A protein surface that mixes exposed hydrocarbon with charges of both signs poses an awkward problem: a binder must cover the nonpolar parts while finding partners for the polar groups it takes out of water. The target here, a VOC domain-containing protein, presented such a surface across its helices and neighbouring loops, and the binder was a nanobody (VHH) of 120 residues. All structures and binding outcomes below came from computational prediction, and none was measured experimentally.

Target sequence: MKITRLDHLVITTKDISKSLYFYTNILGMELDENLFNEKKRYAVKFGNSKINIHVRAGEFQPAAKNPTIGSGDLCFIVDGDINNIKKEVESKGITIEEGVVKRTGALGPIDSIYLRDPDENLIEISTYNIDVAIKD

Starting nanobody: DVQLVESGGGLVQAGGSLGLSCAASGTTFKILAAGWYRQAPGKQREMVATSISKDILYYADSAKGRFTISRDNAKNTVYLQMNSLKPEDTAVYYCNYIFEISEGRYENYWGQGTQVTVSS

Predicted complex (target, then binder):
Amino acid sequence: MKITRLDHLVITTKDISKSLYFYTNILGMELDENLFNEKKRYAVKFGNSKINIHVRAGEFQPAAKNPTIGSGDLCFIVDGDINNIKKEVESKGITIEEGVVKRTGALGPIDSIYLRDPDENLIEISTYNIDVAIKD
Amino acid sequence: DVQLVESGGGLVQAGGSLGLSCAASGTTFKILAAGWYRQAPGKQREMVATSISKDILYYADSAKGRFTISRDNAKNTVYLQMNSLKPEDTAVYYCNYIFEISEGRYENYWGQGTQVTVSS
């Protein structure tokens, strides 16, 4: 067996309207409109992955044993200039908790900013710095 | 080039109403979301209302019950009907569009802003 990618994850929110606003308007993810229209369930999509957003812990079974609001610590990779991304996020009234700072991602060095979603999950937004990865 | 044209701002007495509109032109990009933000002097820009989809709308607490967002996707236009206006609503109002510019890539576009002034 070889796992190739993360297909989706689940978060539980105390305020679906705030959560949807954050992930779509702040982070630029796409609402799964068909899922909402057909089943009144919530998901946001990005790249080849999605986040299912539950409005009550354990509302769909099987579920995580202890779905905990605010326990998320997630890093999303974005294309573009991290300084411009920081400015755009701030221009929508979001406080950047930390950044720009240097970190290490799965593929090498990244530049990161940190913010909170409406449920106080930690959200890291990062760009890869390919040009400095291996220079010897 | 994407162009955003806001209209409908102005001076109004408290208790009055204004309708704002913002037309997007110069693009065939798919609209992900459209909305309205405002910025009063010395304050951070804040969301007022956003249309995440035709049927999913989100309002700031200060706007609930008084403001109505709608959009016409055929005209690439977003509207904000503002009723029962208060002096605290005085601000520059900005429309914001999020477009899908290529598969999986999204960009924000902002209007130039329109002044709304509510006198007592």

Residues are numbered sequentially along each chain, without an antibody numbering scheme. In the starting model, the binder's CDR2 lay against the target helix bearing Y21, while CDR1 approached the target's E30. Framework residues and part of CDR3 met a second target helix, bearing E88 and K92. Each design was made from, and compared with, the best one so far, called the incumbent.

## Design 1: Y58H and N108Y

Under Y58H and N108Y, predicted binding was far worse. In CDR2, Y58 had rested against the target's S17, K18 and Y21; in CDR3, N108 had touched the target's E88 and hydrogen-bonded to its K92. The variant could not be placed with confidence. A smaller ring at 58 and a bulkier residue at 108 could each have spoiled the fit.

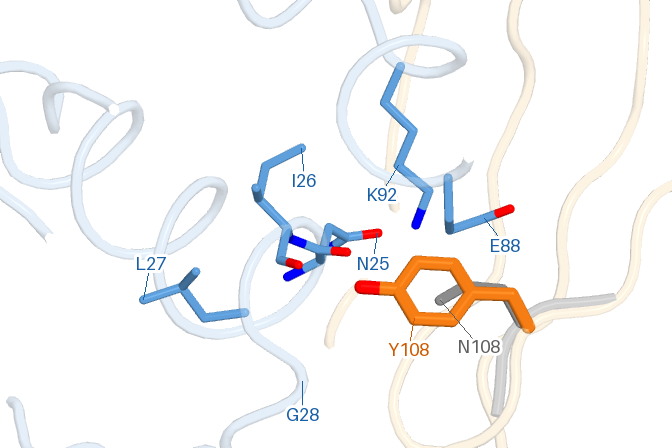
N108Y laid onto the incumbent's pose near target N25, E88 and K92, with the old side chain gray, the new one orange and target residues blue. In every panel, a dashed line is a polar contact in that particular model; the text follows the consensus of the predictions, so the two can differ.

## Design 2: L32F, Y58W and N108R

In terms of predicted binding, L32F, Y58W and N108R were a step backward. L32, in CDR1, had lain against the target's E30, and Y58 and N108 had held their starting contacts. All three side chains grew, and no reliable pose emerged. Arginine might have paired with the target's E88 but would also have faced its positive K92, although no single edit could be blamed.

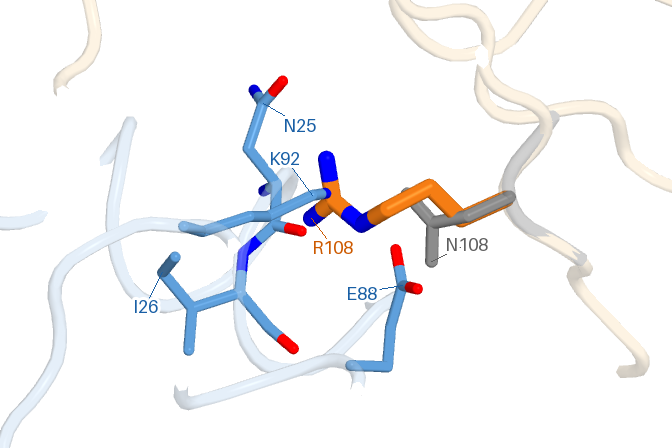
N108R laid onto the incumbent's pose near target N25, I26, E88 and K92.

## Design 3: Y58D

The prediction for Y58D was a large loss. Tyrosine had offered a broad face to the target's S17, K18 and Y21, and with aspartate the binding mode became uncertain. Because this edit stood alone, it suggested that the ring's coverage of the helix was worth more than any attraction between a short carboxylate and the target's K18.

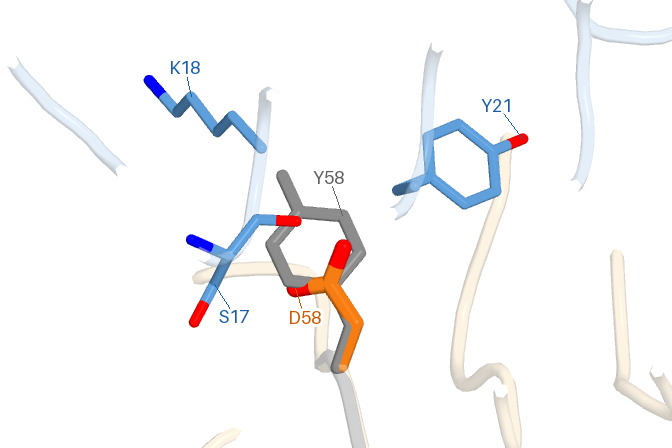
Y58D laid onto the incumbent's pose beside target S17, K18 and Y21.

## Design 4: N96D

The N96D mutant looked like a step backward in modelled binding. N96, in CDR3, had hydrogen-bonded to the target's K92. Aspartate could in principle have made this a salt bridge, yet the model found no dependable arrangement. A carboxylate cannot donate hydrogen bonds as an amide does and is costlier to remove from water, so the neutral group probably suited this position better.

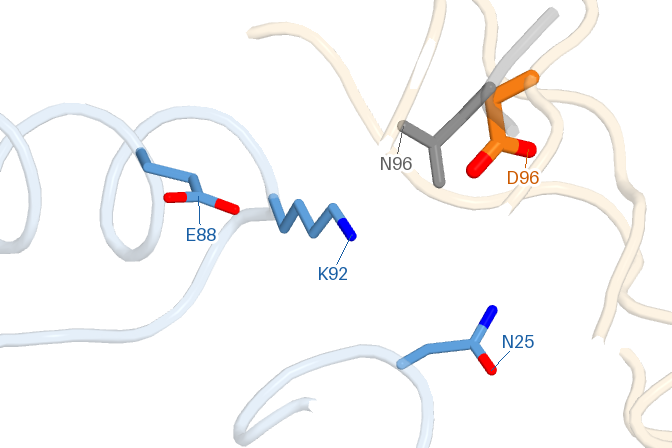
N96D with target N25, E88 and K92.

## Design 5: T50G and N108Y

With T50G and N108Y, predicted binding moved sharply downward. T50, in CDR2, had touched the target's Y21 and hydrogen-bonded to its N25, neither of which glycine has a side chain to do. Tyrosine again displaced the amide that bonded to the target's K92. The complex was too uncertain to show which edit mattered more.

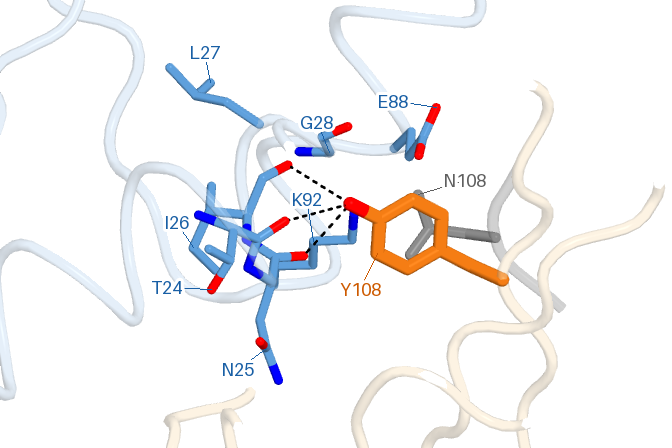
N108Y with target N25, I26, E88 and K92.

## Design 6: A33V, S53T and G104Y

For A33V, S53T and G104Y, the direction of predicted binding was upward. In CDR1, A33 had only grazed the target's N25, whereas valine sat against both T24 and N25. In CDR2, threonine kept serine's contact with the target's E33 and added L31. In CDR3, G104 had made no lasting contact, but tyrosine reached the target's G47 and hydrogen-bonded to its N48.

Elsewhere, the binder's N96 gained a hydrogen bond to the target's N25, while its I56 and Y106 lost touch with the target's L20 and G28, respectively. Each edit plausibly filled unused space, but the credit could not be divided. All three were carried forward in the new incumbent.

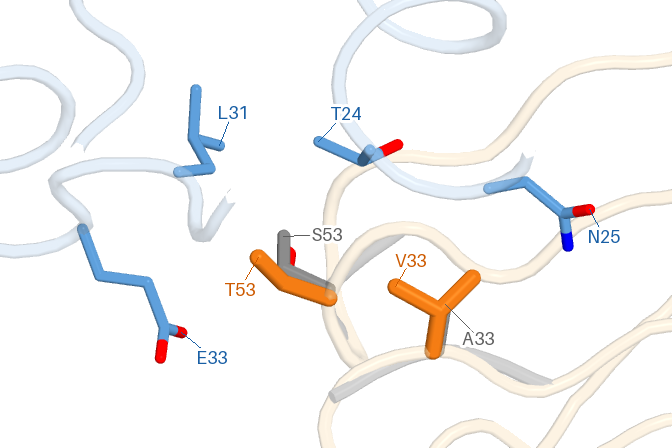
S53T and A33V with target T24, N25, L31 and E33.

## Design 7: I52V and N108H

Under I52V and N108H, binding was predicted to be much worse. I52, in CDR2, had nestled among the target's L20, Y21, T24 and L31, and N108 by now hydrogen-bonded to both E88 and K92 of the target. No convincing pose remained. Valine may have underfilled the largely nonpolar patch, or histidine may have missed the geometry of the two bonds.

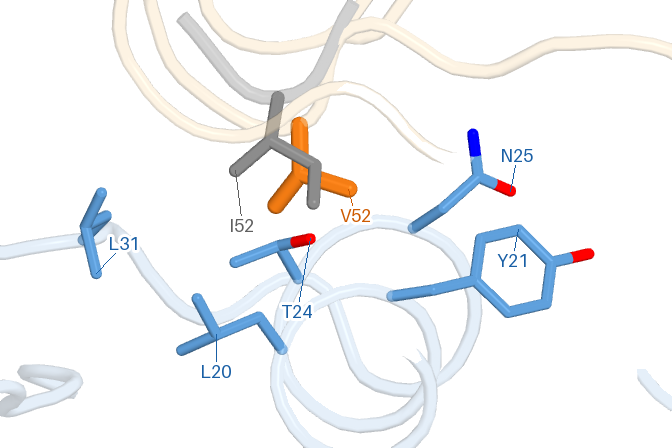
I52V laid onto the incumbent's pose among target L20, Y21, T24 and L31.

## Design 8: L32R and A34V

In predicted binding, L32R and A34V were an improvement over the incumbent. Arginine lay against the target's E30, as leucine had, and neither alanine nor valine at 34, also in CDR1, held a steady contact. The binder's I56 regained the target's L20. A positive side chain plausibly suited the acidic neighbour, although no salt bridge appeared and an indirect effect of V34 remained possible. Both edits entered the incumbent.

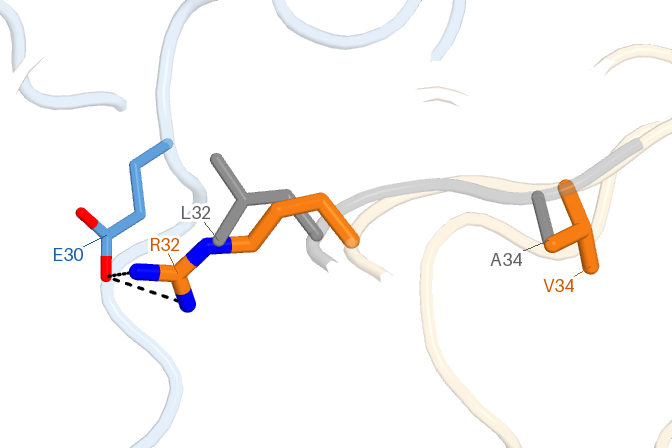
L32R and A34V with target E30.

## Design 9: I52K and Y106D

The prediction for I52K and Y106D was a heavy loss. I52 had been seated against the target's L20, Y21 and T24, and Y106, in CDR3, had hydrogen-bonded to its E30. The variant had no trustworthy pose. Either edit offered a likely cause, since lysine brought a charge to a nonpolar patch and aspartate replaced a partner of E30 with a like charge.

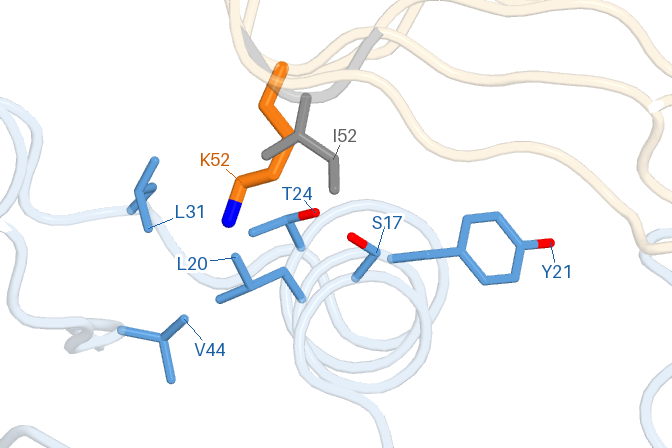
I52K laid onto the incumbent's pose near target L20, Y21, T24 and L31.

## Design 10: Y106E and N108D

The Y106E and N108D mutant looked like a setback for modelled binding. Glutamate at 106 touched the target's G28 but lost tyrosine's hydrogen bond to E30. Aspartate at 108 turned the hydrogen bond with the target's K92 into a salt bridge, while placing its charge close to the target's E88.

The binder's Q44 bonded to the backbone of the target's E90, but its V33 and N96 lost their links to the target's T24 and N25, respectively. Repulsion and the lost contacts together seemed to outweigh the new ion pair.

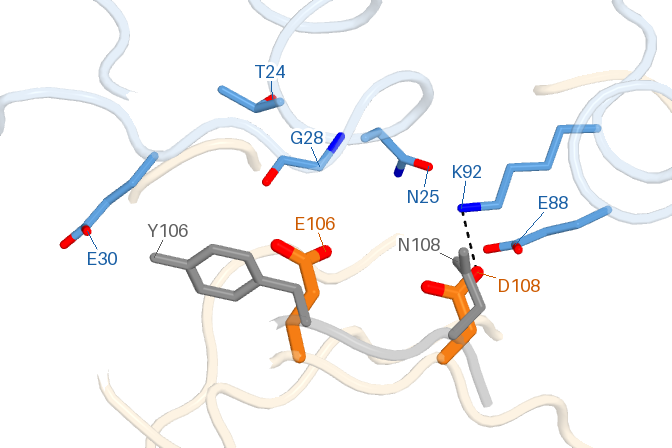
N108D and Y106E with target G28, E30, E88 and K92.

## Design 11: I98L

With I98L, predicted binding stayed about level. Isoleucine, in CDR3, had brushed the target's N25 and K92, and leucine just as lightly met its T24, N25 and G28. The binder's N96 switched its hydrogen bond from the target's N25 to K92, and framework Y37 lost its own bond to N25. An exchange of isomers at so loose a contact apparently mattered little, and the incumbent kept I98.

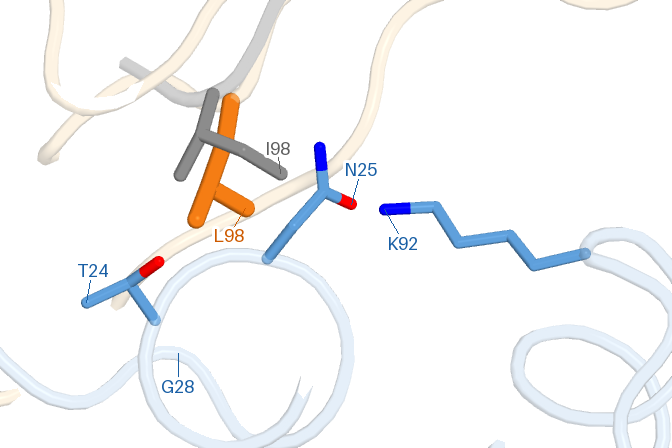
I98L with target T24, N25, G28 and K92.

## Design 12: L57I, Y58G and I98V

For L57I, Y58G and I98V, the predicted direction was steeply downward, and the model could not settle on a pose. L57, in CDR2, had made only glancing contact with the target's S17, as had I98 with its N25 and K92. Removing the ring that covered the target's S17, K18 and Y21 was the likeliest cause, given design 3, though it was not isolated here.

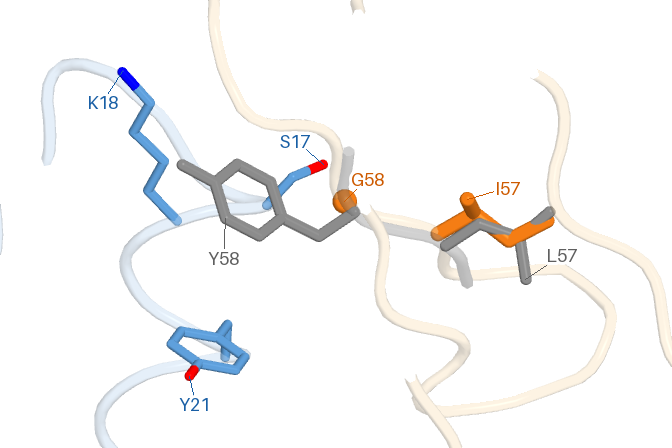
Y58G and L57I with target S17, K18 and Y21.

## Design 13: V33R, I56V and Y58L

Under V33R, I56V and Y58L, computed binding was far worse. V33 had fitted against the target's T24 and N25, I56 in CDR2 against its L20 and F36, and Y58 against the helix around its Y21. No pose was credible afterward. Arginine may have crowded a space suited to valine, while the other edits reduced the surface available for packing.

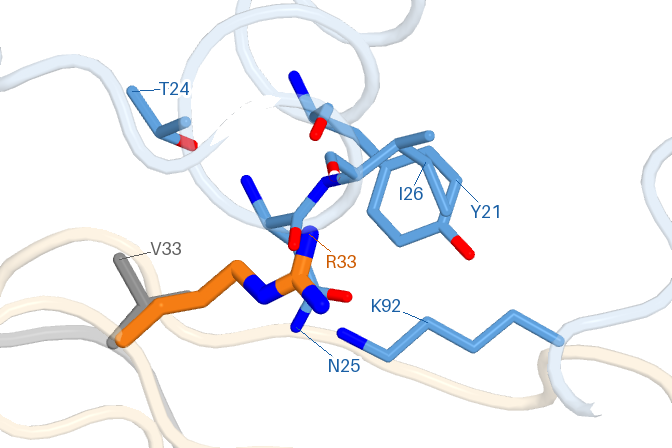
V33R laid onto the incumbent's pose near target Y21, T24, N25 and K92.

## Design 14: R32L, Y58I and Y104E

In predicted binding, R32L, Y58I and Y104E were a long step backward. The original residues had met the target at E30, at S17, K18 and Y21, and at G47, respectively. The edits removed a positive charge and two aromatic rings and added an acid. With the complex unresolved, their contributions could not be separated.

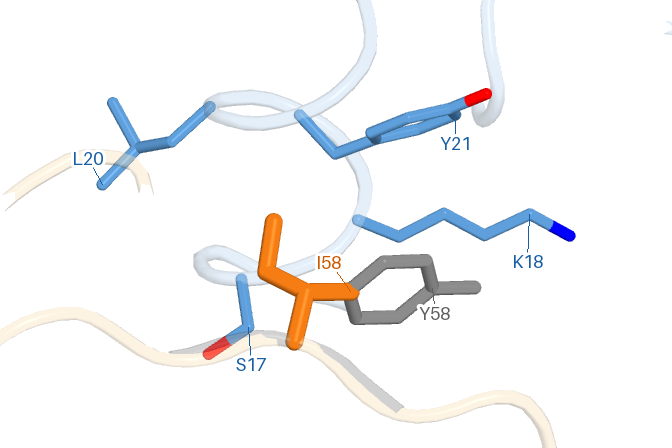
Y58I laid onto the incumbent's pose beside target S17, K18, L20 and Y21.

## Design 15: E100S

The prediction for E100S was a gain. Neither glutamate nor serine at this CDR3 position had a persistent target contact, so direct contacts did not explain the result. In the starting model, however, E100 had lain near the target's E30, and removing the charge may have eased a longer-range repulsion.

New hydrogen bonds also joined the binder's R32 to the backbone of the target's G28, framework Q44 to the backbone of the target's E90, and the backbone of framework R45 to that of the target's G93. The design became the incumbent.

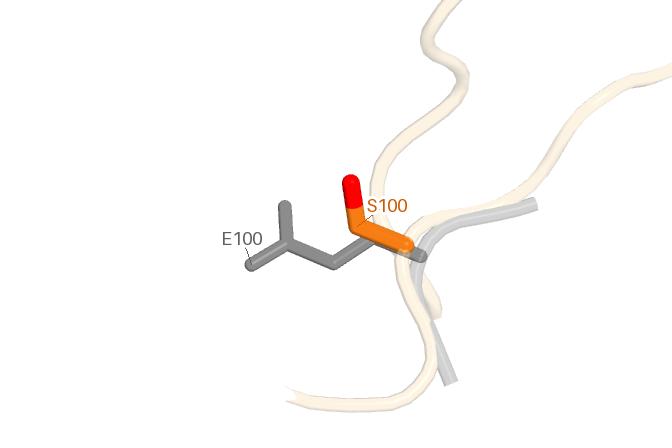
E100S, with no target residue close enough to be drawn.

## Design 16: V33P and Y58R

The V33P and Y58R mutant looked considerably worse in modelled binding, and its placement was doubtful. Proline, replacing the valine against the target's T24 and N25, removed a backbone donor and may have distorted CDR1. Arginine gave up the tyrosine ring against the target's S17, K18 and Y21 and probably brought like charge toward K18.

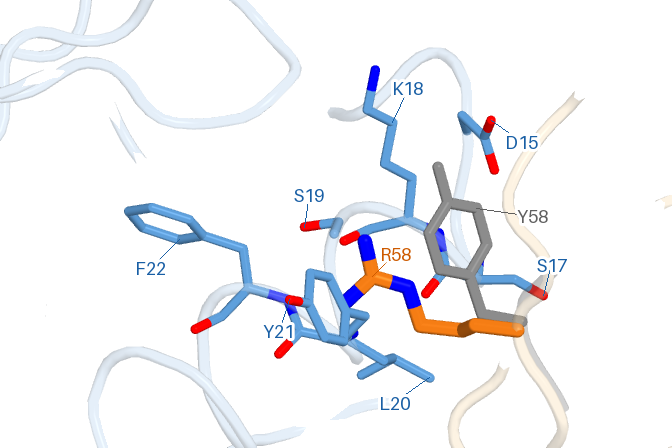
Y58R laid onto the incumbent's pose near target S17, K18 and Y21.

## Design 17: R32L

With R32L alone, predicted binding fell sharply. Arginine had hydrogen-bonded to the backbone of the target's G28 and lain against its E30. Leucine lost the bond and scarcely reached E30, and a new contact between the binder's Y106 and the target's M29 did not compensate. Leucine had been tolerated in the starting design, but in this background arginine's reach, charge and hydrogen-bond donors appeared important.

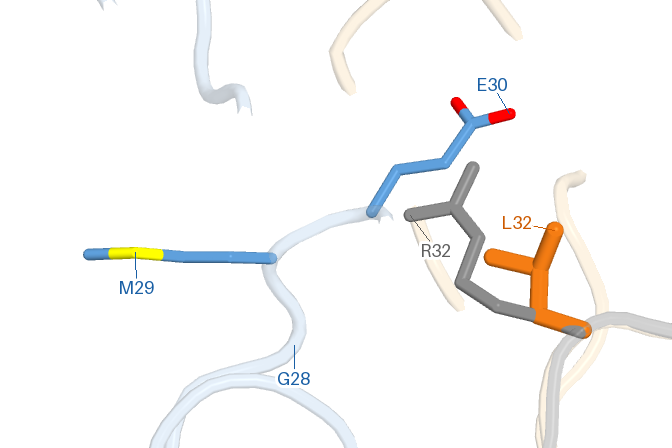
R32L with target G28, M29 and E30.

## The resulting design

The best design overall was design 15, which carried L32R, A33V, A34V, S53T, E100S and G104Y. It was predicted to bind far better than the starting nanobody, with a confidently modelled interface.

Final sequence: DVQLVESGGGLVQAGGSLGLSCAASGTTFKIRVVGWYRQAPGKQREMVATSITKDILYYADSAKGRFTISRDNAKNTVYLQMNSLKPEDTAVYYCNYIFSISEYRYENYWGQGTQVTVSS

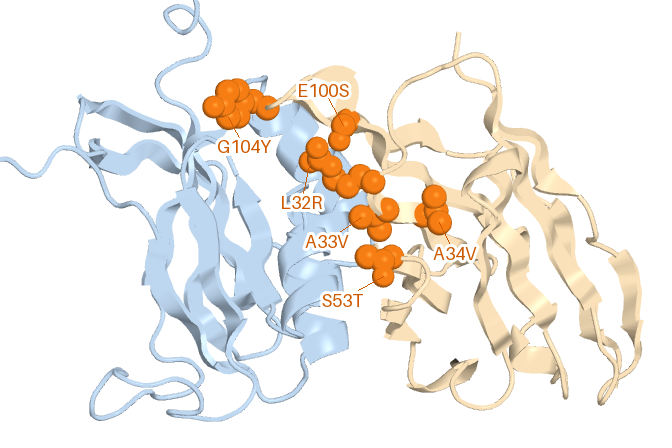
The whole final complex, with the target pale blue, the binder pale orange and the side chains that differ from the start as orange spheres.

The predictions favored close, uncharged packing on the target helix around Y21, supplied by the binder's Y58, I52, I56, T50 and framework M47. Every design that replaced Y58 fared worse, although only aspartate was tested alone. At the target's N25, E88 and K92, they favored the neutral amides of the binder's N96 and N108, supported by framework Y37 and W110. Near the target's G28 and E30, they favored positive side chains, with the binder's R32 bonding to the backbone and its K30 forming a salt bridge, and a neutral residue at 100. Modest branched residues at 33 and 53 and a tyrosine at 104 were favored as a group.

The predictions argued against shrinking or charging the CDR2 packing residues, against bulkier residues at 108, and against nonpolar leucine in place of R32. They also disfavored designs with added acids near the target's E30 or E88, even where a neighbouring lysine offered a salt bridge.